Client: The target is the CinA C-terminal domain-containing protein from Rickettsiales: MLDSQLIAIVEKIKTAAQKGVTISAAESCTGGMLAAYLTAISGSSKYFHGGIVSYSNSAKINLLSVNVGTLEKFGAVSEETAREMATGARKVLASDLAISITGIAGDTGGTRDKPIGMVCFAIANNEGVQSYTHHFTGDRTEVRQQACKIALELLLAKMTRI

The starting minibinder is: SEEERERLRRVRELRRQLEGVVENTVKLIVEAGLDEESTLEDALKFIDYEAERRGVSEEDAEEIKREFERDAKELIRRRRAAQ

Modelled complex:
């Protein structure tokens, strides 16, 4: 079941997109949940072009053109990888904006430097790409949910700020 | 003492981890425009979680959270002034 608070953010995104702005998504740890939120309301095809779930490194490389060197140097959970995921999604899906999510939802996979709950985001548009890191707590489902919330908020802020 | 040395080590390691978290949190607030209060609250919850996992005392964790909030608010002020 989709969270009503996040659906409310999506309604605001729909309103902000009425000027003709289109969106795409690149997901990893959220497994398609962000796309599910973005498509949960009627009329979503007018602003949402599609999503790519690049769960493996090879999917990131083959579908989003993430560089092998980036994955080797910084890892799949990094702002560097998130930036390339967003840039790749924007290009492949031909959207005005693209948002990416890559992180460690748990309950395993964390390290001292990249603990469980660490999630990287990026948002790409015609001006470039910006990336962010946030740390969430909770179980796997809660981390994935919170990551979707932040991604939706990033999209909305980008669409309404200028 | 060995016990005091170990306590200080745990606190020092957590503080080191949080240096990057301050920057990340402020970037979300100032650059991305996310809500300051809720974004800071999320970071404080993360500090509590990491403090418990690392065996940092509740007293030390509260001090670290106050430092984090002070540092974040100072950085927010400086970056907003530079814009």
């Amino acid at each position: 079941m989709l969270d009503s608070q996040l659906i409310a953010i999506v309604e605001k995104i729909k309103t902000a997109a009425q000027k003709g702005v289109t969106i795409s998504a690149a997901e990893s740890c959220t497994g398609g949940m962000l796309a599910a939120y973005l498509t949960a309301i009627s009329g979503s095809s007018k602003y949402f072009h599609g999503g790519i779930v690049s769960y493996s490194n090879s999917a990131k490389i083959n579908l989003l053109s993430v560089n092998v060197g980036t994955l080797e140097k910084f890892g799949a959970v990094s702002e560097e990888t998130a930036r390339e995921m967003a840039t790749g999604a924007r290009k492949v899906l031909a959207s005005d904006l693209a948002i990416s999510i890559t992180g460690i939802a748990g309950d395993t996979g964390g390290t001292r430097d990249k603990p469980i709950g660490m999630v990287c985001f990026a948002i790409a548009n015609n001006e470039g790409v910006q990336s962010y890191t946030h740390h969430f707590t909770g179980d796997r489902t809660e981390v994935r949910q919170q990551a979707c919330k932040i991604a939706l908020e990033l999209l909305l802020a980008k669409m309404t700020r200028i | 003492s060995e016990e005091e040395r170990e306590r200080l080590r745990r606190v020092r390691e957590l503080r080191r981890q949080l240096e990057g978290v301050v920057e990340n949190t402020v970037k979300l607030i100032v650059e991305a425009g996310l809500d300051e209060e809720s974004t800071l609250e999320d970071a404080l919850k993360f500090i509590d979680y990491e403090a418990e996992r690392r065996g940092v005392s509740e007293e030390d964790a509260e001090e670290i959270k106050r430092e984090f909030e002070r540092d974040a608010k100072e950085l927010i002020r400086r970056r907003r002034a530079a814009q």

Consultant: All structures and binding outcomes here are predictions, with no measured affinities behind them.

Client: Round 1 makes the binder changes L28→F, G33→R and K45→G. L28 rests against the target's Y132 and H134, while G33 and K45 only graze its R161 and T137, respectively. What happens?

Consultant: Predicted affinity decreases, so the starting sequence remains the working design. F28 reaches further, adding the target's F121, T133, I150 and L154, and R33 meets its I162. But the binder loses its V21 and F46 contacts with the target's H135 and P115, and its D42 hydrogen bond to H134. The ring may crowd the interface, though any of the changes could be responsible.

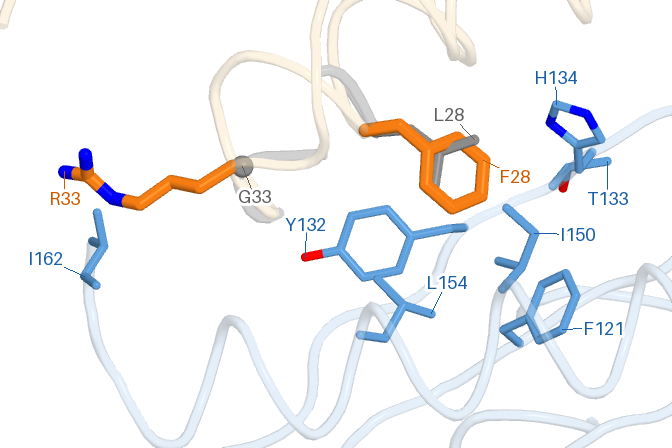
L28→F and G33→R near the target's Y132, H134 and I162, with old side chains gray, new ones orange and target residues blue. The close-ups each come from a single predicted structure, whose polar contacts are dashed; the description keeps to bonds found in a majority of the models.

Client: Round 2 is E13→D, in the first helix. E13 forms a salt bridge with the target's R112.

Consultant: Predicted affinity holds level, and E13 stays. The shorter aspartate has no lasting target contact, which suggests that the bridge contributes little.

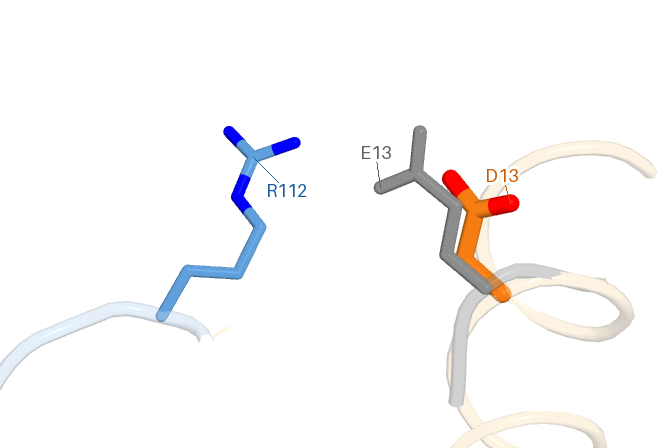
E13→D with the target's R112.

Client: Round 3 tries D42→E, in the second helix. D42 lies against the target's H134 and hydrogen-bonds to it.

Consultant: This is predicted to bind worse and is dropped. E42 only brushes the target's H134 and H135, although the binder's F46 gains contact with T137. The charge is unchanged, so the extra length probably fits poorly.

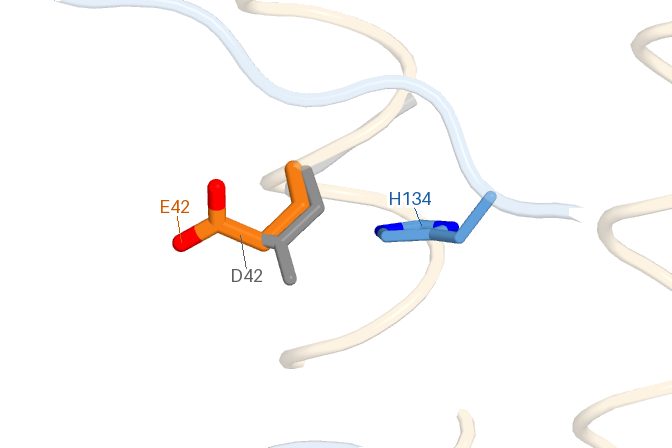
D42→E with the target's H134.

Client: Round 4 combines E31→L, A32→V and D42→Y. E31 skims the target's Q130 and Y132, A32 sits against Y132, and D42 has its bond to H134.

Consultant: Predicted affinity decreases sharply, and none is kept. The binder has no reliable placement, so new contacts can't be read. Extra bulk at 32 or 42 is a plausible cause, but the changes can't be separated.

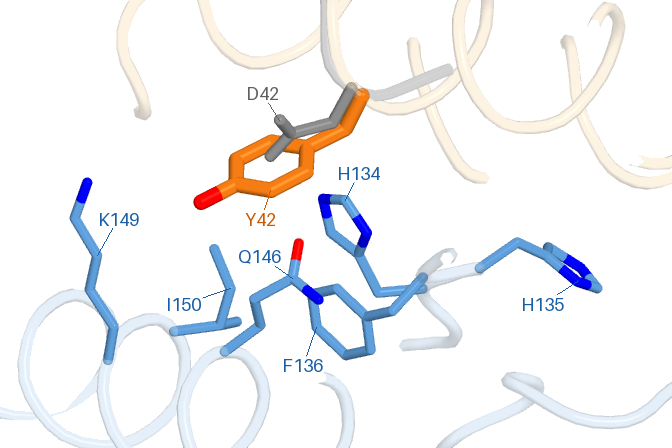
D42→Y among the target's H134, H135, F136, Q146, K149 and I150.

Client: What about I47→A in round 5? This second-helix residue has no regular contact with the target.

Consultant: Predicted affinity increases, and A47 enters the working design. It makes no steady contact either. The binder's F46 picks up the target's T137, while D42 loses its hydrogen bond to H134. A smaller side chain may let the helices settle differently, but the contacts don't clearly explain the gain.

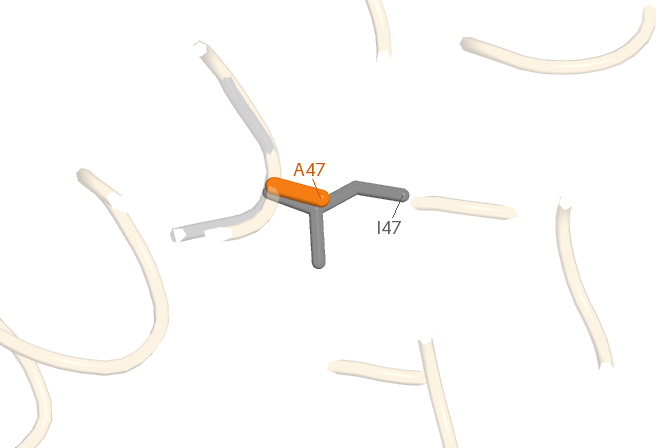
I47→A, with no target residue near enough to draw.

Client: Round 6 brings L28→E, F46→T and Y49→W. L28 touches the target's Y132 and H134, F46 its P115, H135 and T137, and Y49 its T137.

Consultant: The variant is predicted to bind far worse and is set aside. The binder shifts. E28 hydrogen-bonds to the target's H134, T46 to the backbone of H135, and W49 reaches P115. Meanwhile, the binder's V21, E31 and L34 lose the target's H135, Y132 and I150, respectively. The new hydrogen bonds may be poor compensation for hydrophobic packing, though no change is tested alone.

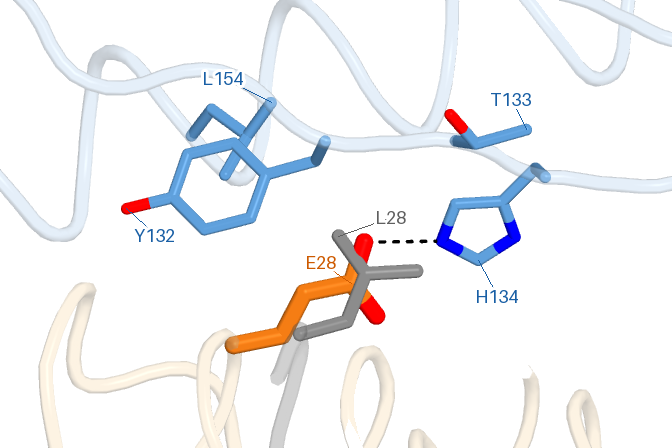
L28→E beside the target's Y132, T133, H134 and L154.

Client: Round 7 is L34→N. L34, in the loop between the helices, nestles against the target's I150, E153 and L154.

Consultant: A large decrease in predicted affinity follows, with no dependable binding position, so L34 stays. Leucine covers a largely hydrophobic patch on a target helix, which a polar amide probably cannot do well.

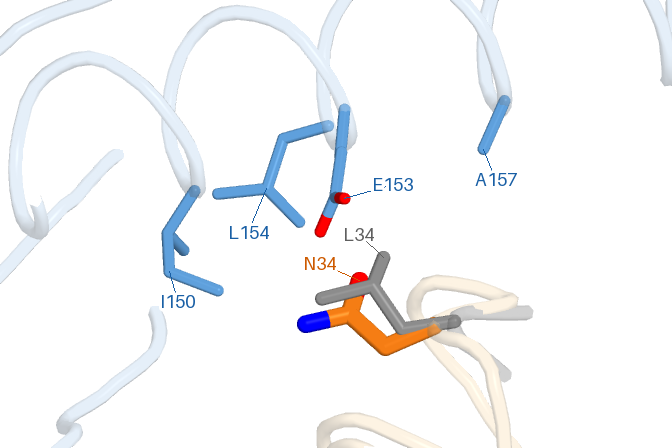
L34→N laid onto the earlier design's pose, by the target's I150, E153, L154 and A157.

Client: Round 8 makes T39→I, early in the second helix. T39 only just reaches the target's H134.

Consultant: This one is predicted to bind better and joins A47 in the working design. I39 lies against the target's H134, and the binder's D42 regains its hydrogen bond there. The larger, nonpolar side chain likely fills space beside the histidine and steadies it.

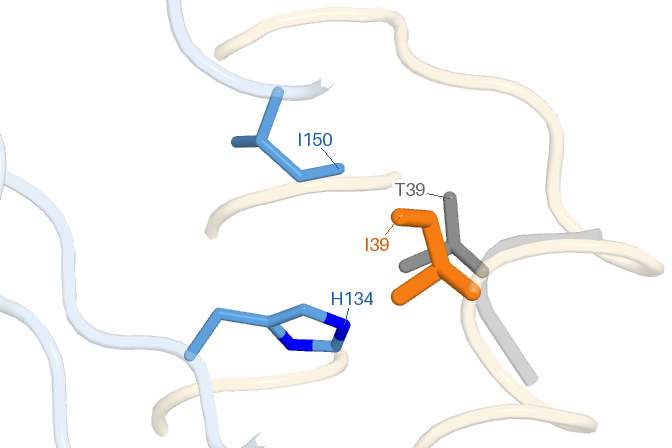
T39→I with the target's H134 and I150.

Client: Round 9 tries A32→E, near the end of the first helix, where alanine meets the target's Y132.

Consultant: Predicted affinity decreases steeply, and A32 is retained. No trustworthy arrangement of the complex emerges. The spot may be too tight for glutamate, or unsuited to burying its charge.

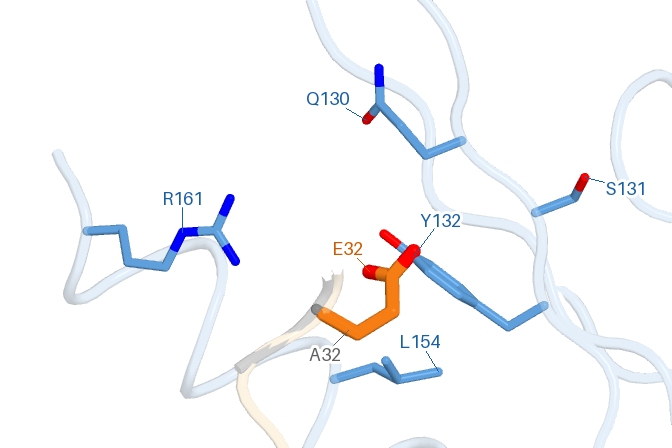
A32→E laid onto the earlier design's pose, near the target's Q130, S131, Y132, L154 and R161.

Client: Round 10 combines N24→D, K27→R and L28→F. N24 contacts the target's T133. K27 forms a salt bridge with its E79, hydrogen-bonds to its S131 backbone and leans on Y132. L28 touches Y132 and H134.

Consultant: Together they are predicted to bind worse, so the working design stands. D24 keeps the target's T133 but sits near the like-charged E79. R27 keeps both polar links but leaves Y132. F28 again spreads further, and the binder's V21 again loses the target's H135, while E31 loses Y132. The resemblance to round 1 makes phenylalanine a suspect, without isolating it.

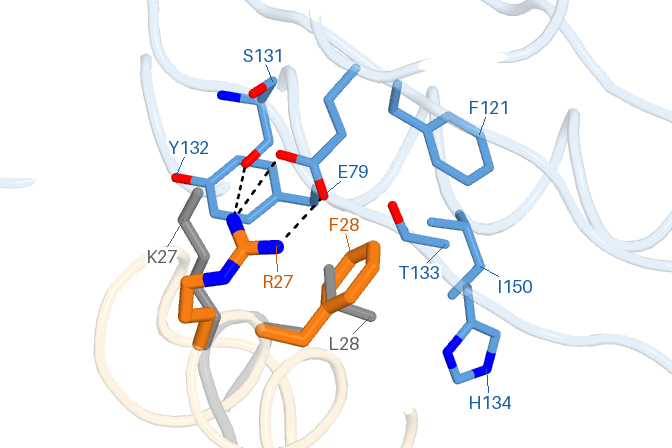
L28→F and K27→R with the target's E79, S131, Y132, T133 and H134.

Client: Round 11 is A32→Y, again at the alanine that meets the target's Y132.

Consultant: It is predicted to bind much worse and is discarded. The binder finds no convincing position. Since both a charged and an aromatic replacement fare badly, lack of room is the simplest inference, and the valine in round 4 is consistent with it.

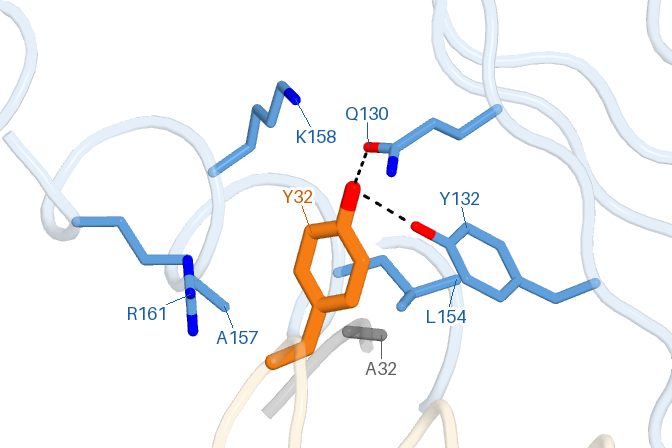
A32→Y among the target's Q130, Y132, L154, A157, K158 and R161.

Client: Round 12 makes N24→T. The asparagine rests on the target's T133.

Consultant: Predicted affinity is about the same, and N24 remains. Threonine keeps that contact, though the binder's V21 loses the target's H135. The amide seems dispensable, and losing the V21 contact need not be costly in itself.

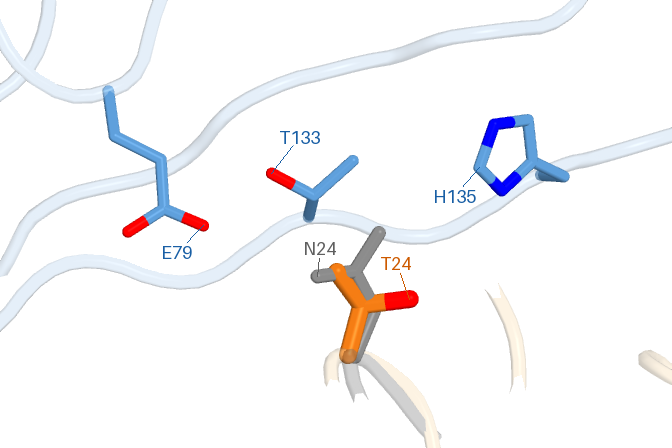
N24→T with the target's E79, T133 and H135.

Client: And E50→A in round 13? This second-helix glutamate lightly brushes the target's P115.

Consultant: There is little change in predicted affinity, so E50 stays. Alanine makes no persistent contact, suggesting that this position is peripheral.

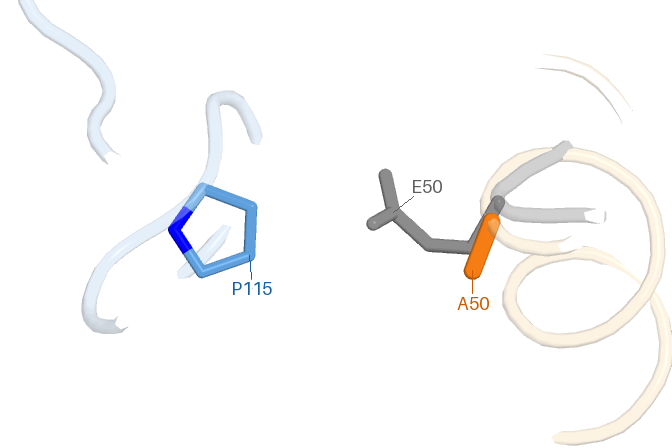
E50→A with the target's P115.

Client: Round 14 brings V22→R, N24→D and A43→S. Neither V22 nor A43 steadily touches the target, and N24 contacts its T133.

Consultant: Predicted affinity increases, and all three enter the working design. R22 has no steady target contact, S43 grazes the target's H134, and D24 keeps T133 despite the nearby negative charge of E79. The binder's E31 loses its packing with Y132. These contacts don't explain the gain, and no single change can take the credit.

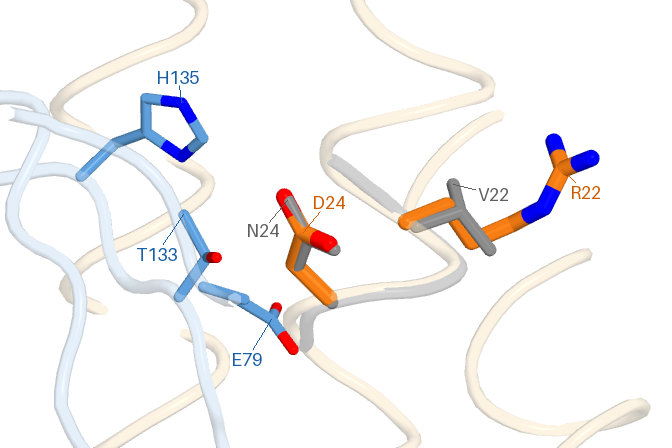
N24→D and V22→R, shown with the target's E79, T133 and H135.

Client: Round 15 tries K27→R alone. The lysine engages the target's E79, S131 backbone and Y132.

Consultant: Predicted affinity barely moves, and K27 is kept. Arginine preserves the salt bridge and hydrogen bond while giving up the target's Y132, so either positive side chain appears to serve. With D24 also tolerated, suspicion for round 10 falls more heavily on F28.

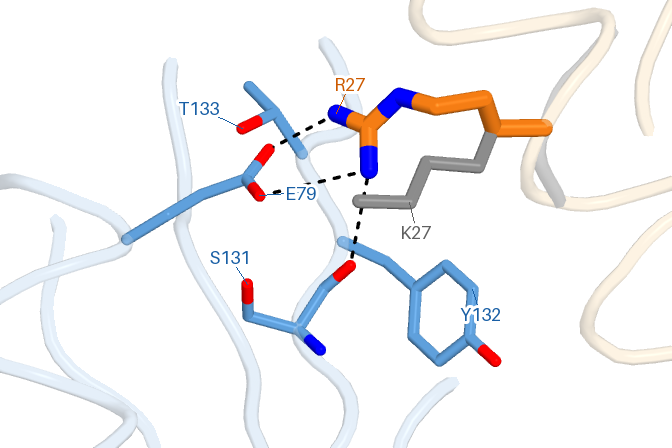
K27→R with the target's E79, S131, Y132 and T133.

Client: Round 16 is L34→D, at the loop leucine covering the target's I150, E153 and L154.

Consultant: Predicted affinity decreases greatly, with no credible placement, and L34 stays. Aspartate might be repelled by the target's E153, but neutral asparagine fares badly too, so lost hydrophobic packing is the likelier shared cause.

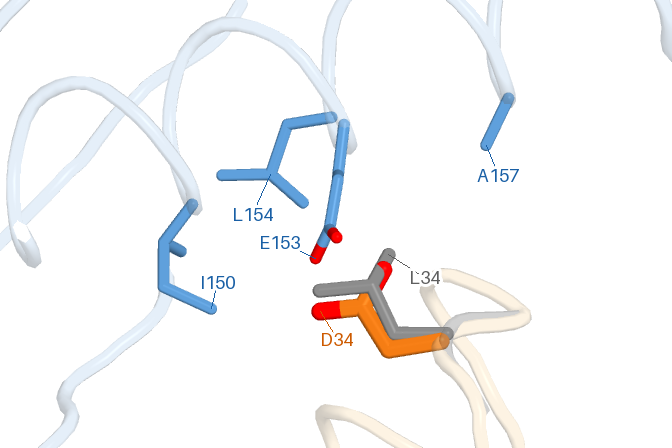
L34→D laid onto the earlier design's pose, by the target's I150, E153, L154 and A157.

Client: Round 17 combines L28→N, E50→D and R54→H. L28 lies on the target's Y132 and H134, E50 grazes its P115, and R54 is near its similarly charged R112.

Consultant: This variant is predicted to bind far worse and is not adopted. The binder sits in a different position, with N28 hydrogen-bonded to the target's V129 backbone, D50 skimming Y132 and H54 making no steady contact. Losing leucine is a plausible cause, as in round 6, but the other changes may contribute.

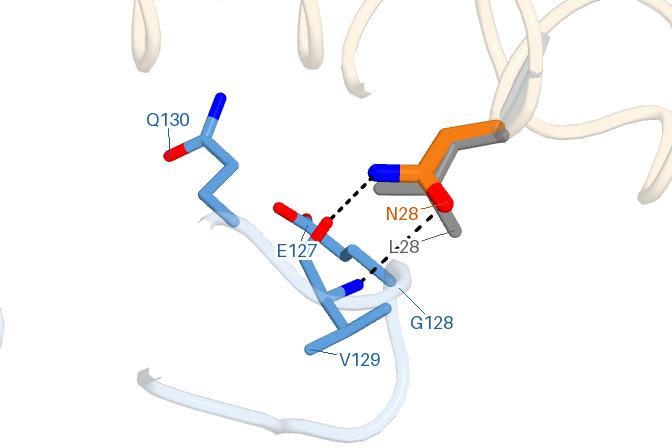
L28→N near the target's E127, G128, V129 and Q130, with the old binder laid onto the new pose.

Client: Which design comes out best overall?

Consultant: The working design from round 14, carrying V22→R, N24→D, T39→I, A43→S and I47→A. It is predicted to bind far better than the start, with a confidently modelled interface: SEEERERLRRVRELRRQLEGVREDTVKLIVEAGLDEESILEDSLKFADYEAERRGVSEEDAEEIKREFERDAKELIRRRRAAQ

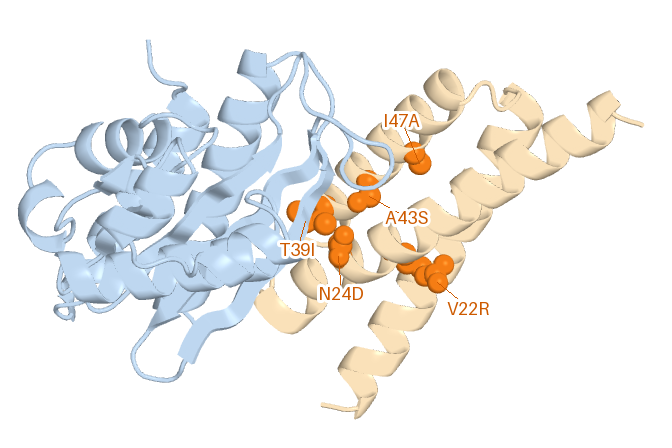
The final complex, with the target pale blue, the binder pale orange and side chains that differ from the start as orange spheres.

Client: So what does this target want from a binder?

Consultant: The predictions favor close, largely hydrophobic packing on the target's strand from Y132 to H135 and the neighboring helix at I150 and L154. The clearest preferences in the binder are leucine at 34 on that helix and a small alanine at 32 against Y132. At the target's H134, they favor isoleucine over threonine at 39, and aspartate over glutamate at 42. L28 and F46 also look worth keeping, though they are only changed in combinations.

Binder position 27 accepts lysine or arginine opposite the target's E79. Positions 13, 24 and 50 seem more forgiving, and alanine is favored at 47, away from the interface. The predictions argue against polar residues at 34, larger ones at 32 or 42 and, less certainly, aromatic or polar replacements at 28.